The target is a DUF5615 domain-containing protein from Hyphomicrobiales.

Target sequence: MKFFIDECISPTLSQHLNQKGLHDAVHPRDRGRLRDPDHVVFARAIEEDRIIVTENADDFRKLASAVDLHPGLIILPSVARAEAQRLMDLVIAHLLETGGERPQDLLVNSVLAITIDGAIGIDPLP

Starting binder: SREERIRRYLERAFRDDSKVLLRKVLEFVGKLSPEIKAYIYYLARNVNPELLDFVEKVLREVQ

Co-folded model of the target and the binder:
Amino acid sequence: MKFFIDECISPTLSQHLNQKGLHDAVHPRDRGRLRDPDHVVFARAIEEDRIIVTENADDFRKLASAVDLHPGLIILPSVARAEAQRLMDLVIAHLLETGGERPQDLLVNSVLAITIDGAIGIDPLP
Amino acid sequence: SREERIRRYLERAFRDDSKVLLRKVLEFVGKLSPEIKAYIYYLARNVNPELLDFVEKVLREVQ
Repeated sequence: MKFFIDECISPTLSQHLNQKGLHDAVHPRDRGRLRDPDHVVFARAIEEDRIIVTENADDFRKLASAVDLHPGLIILPSVARAEAQRLMDLVIAHLLETGGERPQDLLVNSVLAITIDGAIGIDPLP
Repeated sequence: SREERIRRYLERAFRDDSKVLLRKVLEFVGKLSPEIKAYIYYLARNVNPELLDFVEKVLREVQ
């Protein structure tokens, strides 16, 4: 799966995802693009067909609602970097259970939110 | 561009035989231009003919 990790999340999450060899995660720190506005971040992720992983639900939900096709949005709670890695592993496991061979297709035009307790919800977006 | 993104998603859906993705594209894109409709039938004829009936079914439902 292809991910764009929002700058407010530790780049250790992108490193973690990339270690499995099944994912292609990027972080703005690794590209020298810190402090870009959210609309620039969103447009770049959309152009690269990357699922956005962020803690900033309100701004990215609004941006995604303004387009008719996007790769999807994952909302993480604000937690320590090790916990963010564990929650993201739970998200991916859920998507593999539900989507089988094409888990990323489940997130097209959708938002996935996970709570601190690991509860997952997926809704259409817009 | 929006059209280029639509074309990439269509290509992926037909290549991967993904009814889930194809339905999402057809439902959320809205009214399709003649050029995009022609491209859908091109992909059906040349990439995945098994999806042609599904395309026509979904287009009747959403258009």

Every structure and binding outcome here comes from computational prediction rather than measurement.

## Variant 1: L21N

L21N is predicted to weaken binding to the target severely. In the starting design, L21 sits on the binder's second helix and rests against the target's D105 and V108. With asparagine there, the binder cannot be placed reliably at all. The two side chains are similar in size, so the likely problem is a polar amide where a nonpolar surface is needed. The starting design remains the incumbent, the best design so far.

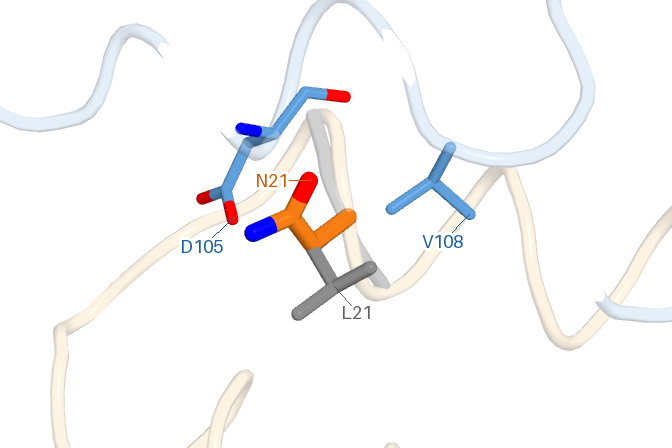
L21N laid onto the earlier design's pose, with the old side chain in gray, the new one in orange and target residues D105 and V108 in blue. These views use one predicted model apiece and draw its polar contacts as dashes; the text goes by what most predictions agree on, which may be fewer bonds.

## Variant 2: Y9E

Compared with the incumbent, Y9E gives weaker predicted binding. Y9, on the binder's first helix, lies against the target's L69 and V108. The variant has no trustworthy bound arrangement to inspect, but a charged glutamate is plausibly a poor substitute for an aromatic ring on this hydrophobic patch.

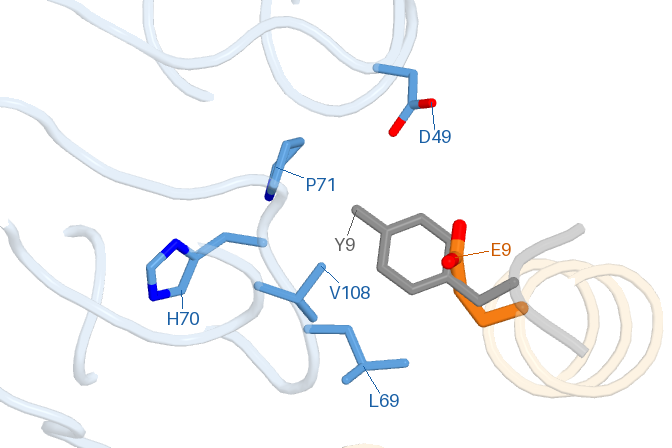
Y9E with target residues D49, L69, H70, P71 and V108.

## Variant 3: F28N

F28N leaves the design a stronger binder in the prediction, and it becomes the incumbent. The phenylalanine on the binder's second helix simply leans on the target's N109. Asparagine keeps that contact and adds a hydrogen bond, which suggests that one amide is a better partner for another than a ring is. Salt bridges also appear elsewhere, from binder R8 to target E47 and from binder D16 to target R102, so the benefit may not be entirely local.

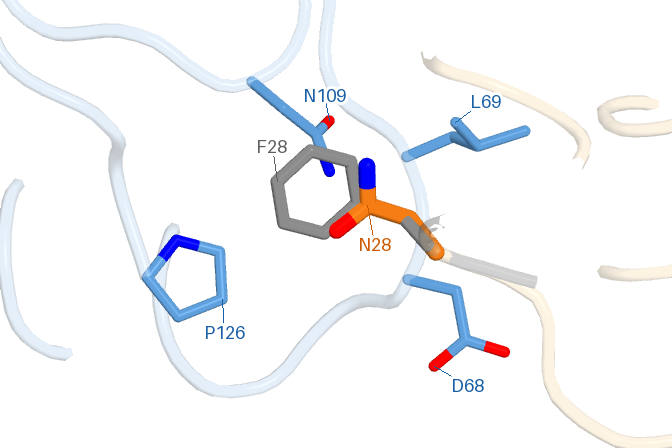
F28N with target residues D68, L69, N109 and P126.

## Variant 4: S18D

With S18D present, the binder's hold on the target is expected to loosen. S18, in a binder loop, hydrogen-bonds to the target's D105. Aspartate replaces that bond with a negative charge beside another negative charge, and binder D16 now sits close to D105 too. Repulsion is the likely cause. Binder L21 also loses touch with that aspartate, and the salt bridge to target D49 passes from binder R8 to R12. Serine stays.

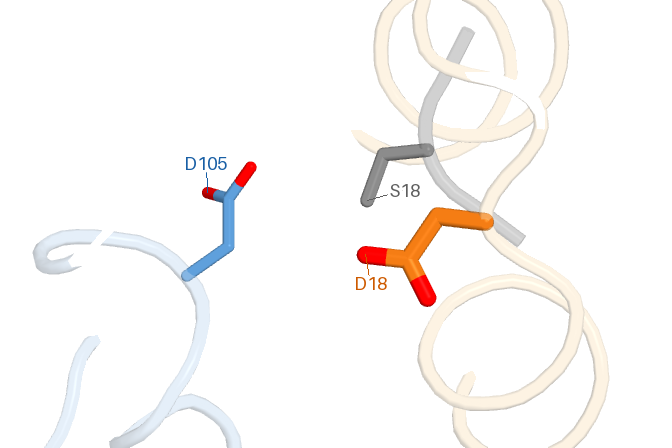
S18D with target residue D105.

## Variant 5: Y9G

Against the target, Y9G makes for a far worse predicted binder. Glycine has no side chain to cover the target's L69 and V108, and it makes no lasting contact. The salt bridge from binder D16 to target R102 disappears as well. Lost hydrophobic packing probably explains much of the drop, and glycine may also destabilize the helix.

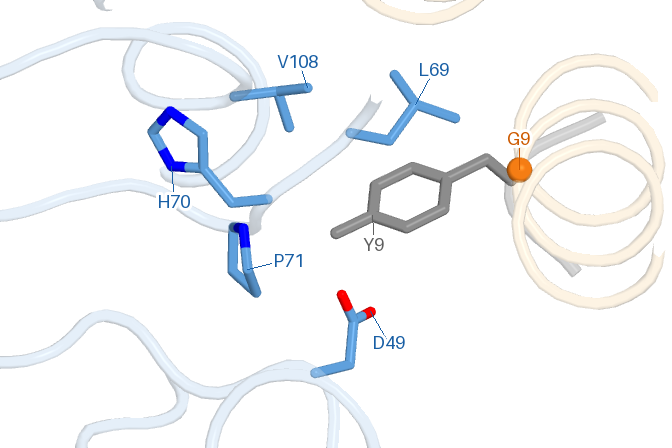
Y9G with target residues D49, L69, H70, P71 and V108.

## Variant 6: R8E

R8E has essentially no effect on computed binding. R8, on the binder's first helix, forms salt bridges with the target's E47 and D49 and hydrogen-bonds to the E47 backbone. Glutamate keeps none of this. However, target D49 picks up a hydrogen bond from binder Y9 and a salt bridge from binder R12, which may compensate. A well-connected residue can be dispensable when its neighbors can step in. With no gain, the incumbent keeps R8.

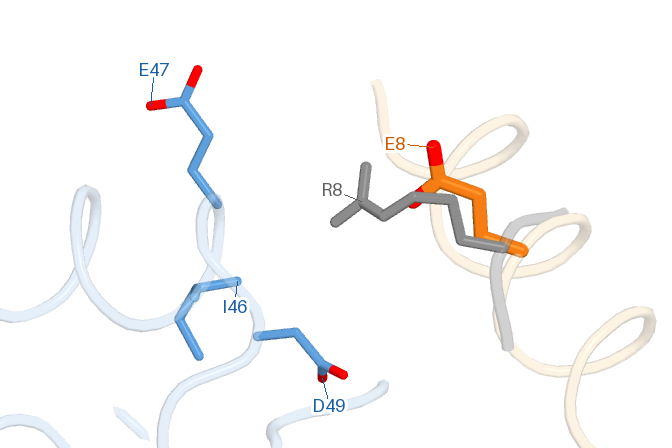
R8E with target residues I46, E47 and D49.

## Variant 7: V20M

V20M leaves predicted binding about unchanged. V20, on the binder's second helix, touches the target's D105, and the longer methionine reaches L106 as well. The added contact may be too peripheral to matter, or offset by the cost of ordering a flexible side chain. The edit is not kept.

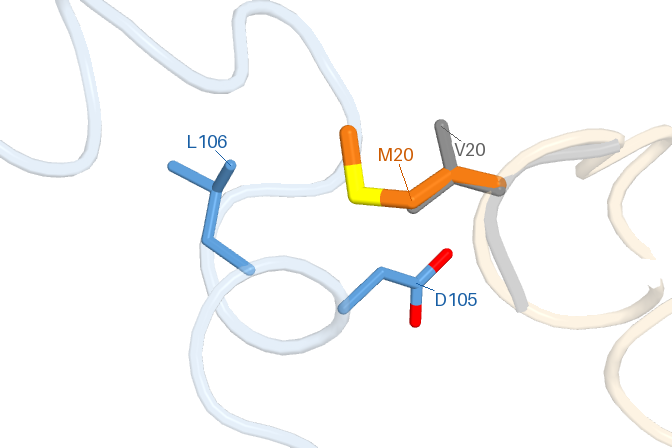
V20M with target residues D105 and L106.

## Variant 8: N28Y

Set against the incumbent, N28Y is modelled as weaker. Tyrosine still meets the target's N109 and extends to P126, but it gives up asparagine's hydrogen bond to N109, while binder V29 comes away from target L69. As with the original phenylalanine, a large aromatic ring seems to suit this spot less than a compact polar group.

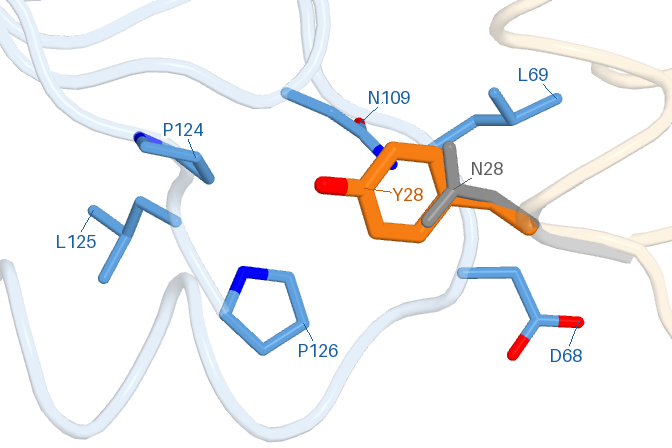
N28Y with target residues D68, L69, N109, P124, L125 and P126.

## Variant 9: L32Y

L32Y yields a stronger predicted binder and is carried forward alongside F28N in the new incumbent. L32, in a binder loop, has no consistent contact with the target, and tyrosine only grazes the target's D68.

The larger changes are elsewhere. Binder N28 trades its hydrogen bond to target N109 for one to the backbone of target D68. The backbone of binder S1 bonds to target E47, and binder Y9 gains contact with target D49, while binder V25 and V29 leave target L69. The binder may be settling into a slightly different position, since the tyrosine's own contact does not explain the gain.

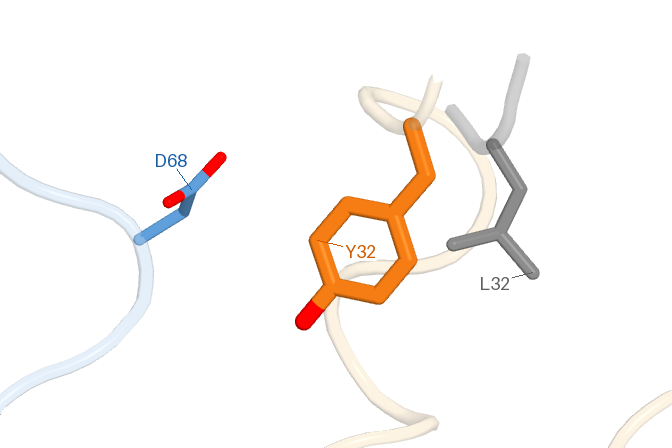
L32Y with target residue D68, the old binder laid onto the new pose.

## Variant 10: Y9F

With Y9F in place, the binder's grip is predicted to hold about steady. Phenylalanine stays on the target's L69 and V108, loses D49 and picks up H70 and P71, while binder V25 returns to target L69. Taken with the glutamate and glycine results, this points to the ring as the useful part of Y9, with the hydroxyl optional. The incumbent retains tyrosine.

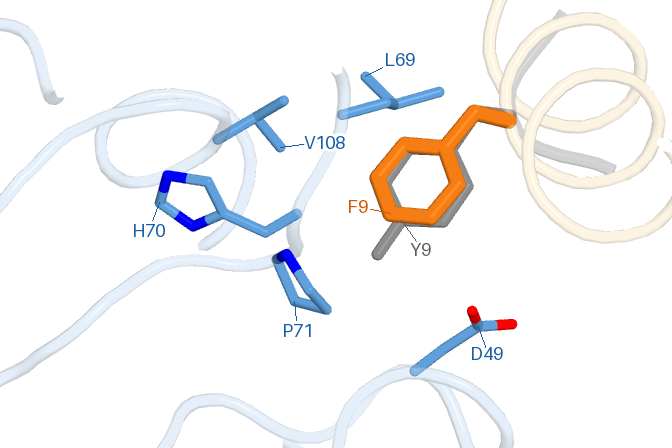
Y9F with target residues D49, L69, H70, P71 and V108.

## Variant 11: L21M

L21M makes for a worse binder in the prediction. Methionine keeps leucine's contact with the target's D105 but misses V108, and binder N28 no longer nestles against target D68. Being hydrophobic is apparently not enough at position 21: leucine's branched shape may be what fits against the target's valine.

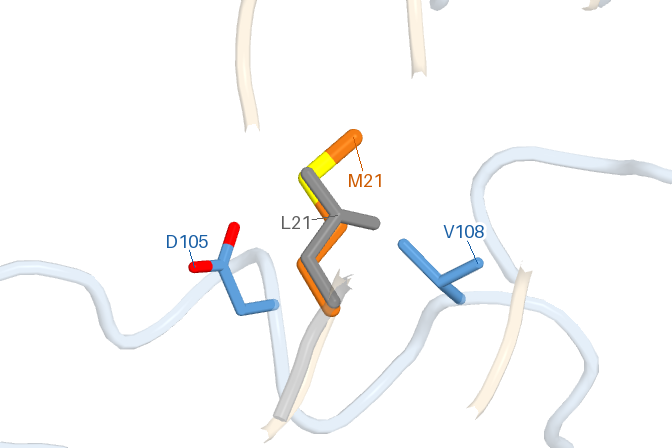
L21M with target residues D105 and V108.

## Variant 12: D16W

D16W weakens computed binding. D16, on the binder's first helix, lies against the target's R102 and holds it through both a backbone hydrogen bond and a salt bridge. Tryptophan preserves the packing and the backbone bond but has no charge to offer. The missing salt bridge is the simplest explanation, and extra bulk does not appear to replace it.

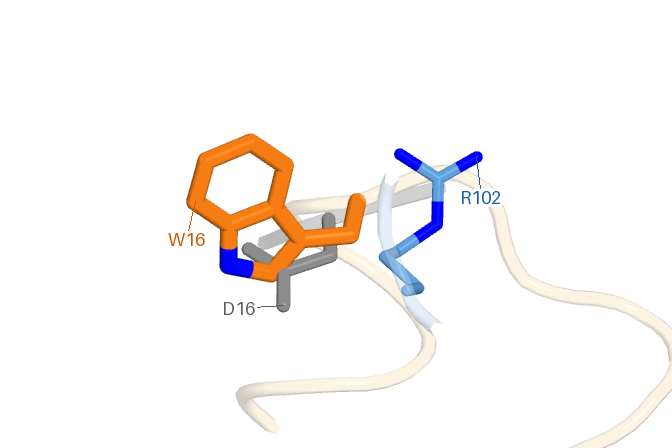
D16W with target residue R102.

## Variant 13: Y9W

Y9W is expected to weaken binding to the target. Tryptophan retains tyrosine's contacts with the target's D49, L69 and V108, adds H70 and P71, and hydrogen-bonds to D49. These contacts do not account for the loss. Perhaps the larger double ring fits with some strain where the single ring of tyrosine or phenylalanine sits comfortably.

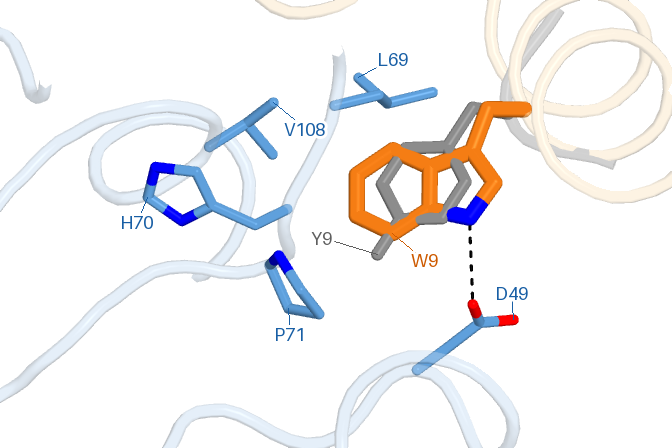
Y9W with target residues D49, L69, H70, P71 and V108.

## Variant 14: N28H

N28H and the incumbent are roughly equivalent in predicted binding. Histidine stays against the target's D68 but lacks asparagine's hydrogen bond to its backbone. That particular bond therefore seems optional, and modest size with polar character may matter more. Asparagine stays.

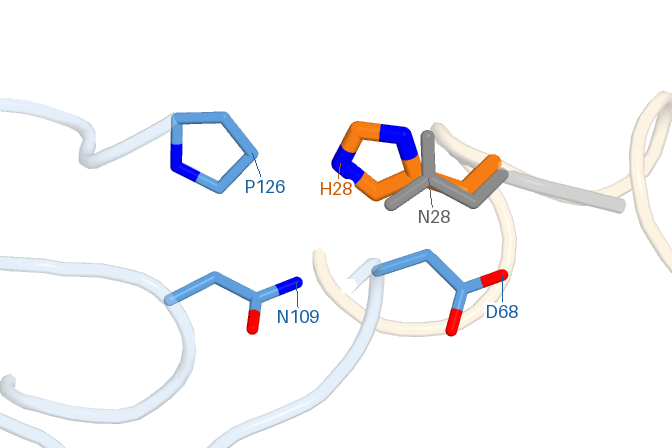
N28H with target residues D68, N109 and P126.

## Variant 15: K24Y

K24Y leaves the design a far weaker binder, as modelled. From the binder's second helix, K24 lies along the target's V108 and hydrogen-bonds to S110 and to the backbone of D105, L106 and V108. Tyrosine keeps only the packing against V108. Lysine's flexible chain ends in an ammonium group that can serve several oxygens at once, which a rigid phenol cannot imitate, and losing that network probably drives the result.

Binder I6 also parts from target L69, and binder D16 loses its salt bridge to target R102. New contacts from binder V25 to target L69 and from binder K31 to target D68 evidently fall short of compensating.

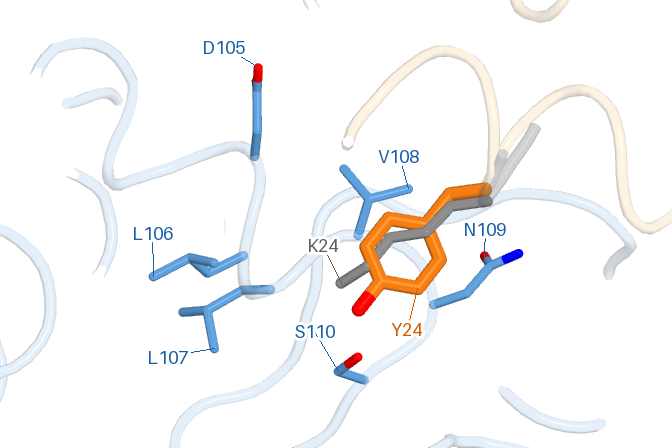
K24Y with target residues D105, L106, L107, V108, N109 and S110.

## Variant 16: N28Y alongside Y32

N28Y, now made in the incumbent that carries L32Y, sharply weakens predicted binding. Tyrosine remains against the target's D68 and hydrogen-bonds to N109, but the bond to the D68 backbone is gone. Other changes that arrived with L32Y also reverse: binder S1 releases target E47, binder Y9 leaves target D49, and binder V25 returns to target L69. Since histidine loses the same backbone bond at little cost, tyrosine's bulk may be pushing the binder out of its preferred position.

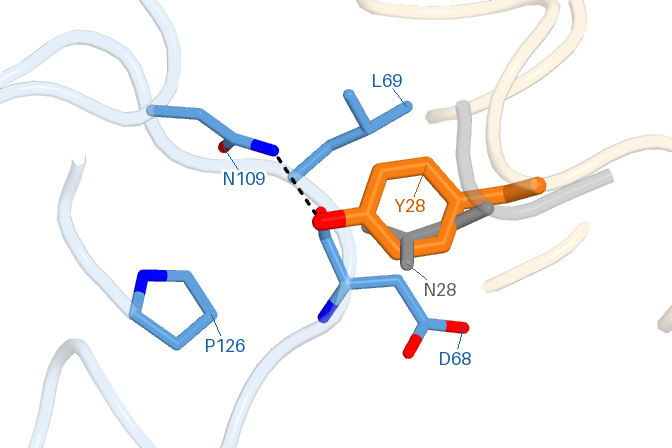
N28Y with target residues D68, L69, N109 and P126.

## What this target wants

The best design overall is variant 9, which carries F28N and L32Y. It is predicted to bind far better than the starting design, and its interface is modelled with confidence.

Final binder: SREERIRRYLERAFRDDSKVLLRKVLENVGKYSPEIKAYIYYLARNVNPELLDFVEKVLREVQ

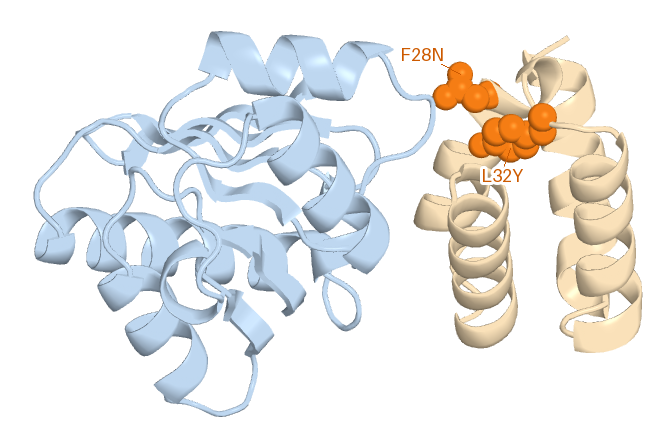
The final complex, with the target in pale blue, the binder in pale orange and the side chains changed by F28N and L32Y as orange spheres.

The predictions favor closely fitted hydrophobic side chains over the target's L69 and V108: tyrosine or phenylalanine at binder position 9, and leucine at 21. Beside them, they favor lysine at binder position 24 to bond with the target's backbone at D105, L106 and V108. Around this center, the preferred binder has aspartate at 16 to pair with target R102, serine at 18 to bond with target D105, and a compact polar residue at 28, either asparagine or histidine. Tyrosine at 32 helps, perhaps indirectly, while positions 8 and 20 each tolerate the one substitution tried.

The predictions disfavor removing or enlarging the ring at binder position 9, placing a polar or unbranched side chain at 21, putting a negative charge at 18, and using bulky aromatics at 16, 24 or 28. On this target, matching shape and chemistry appears to count for more than touching more residues.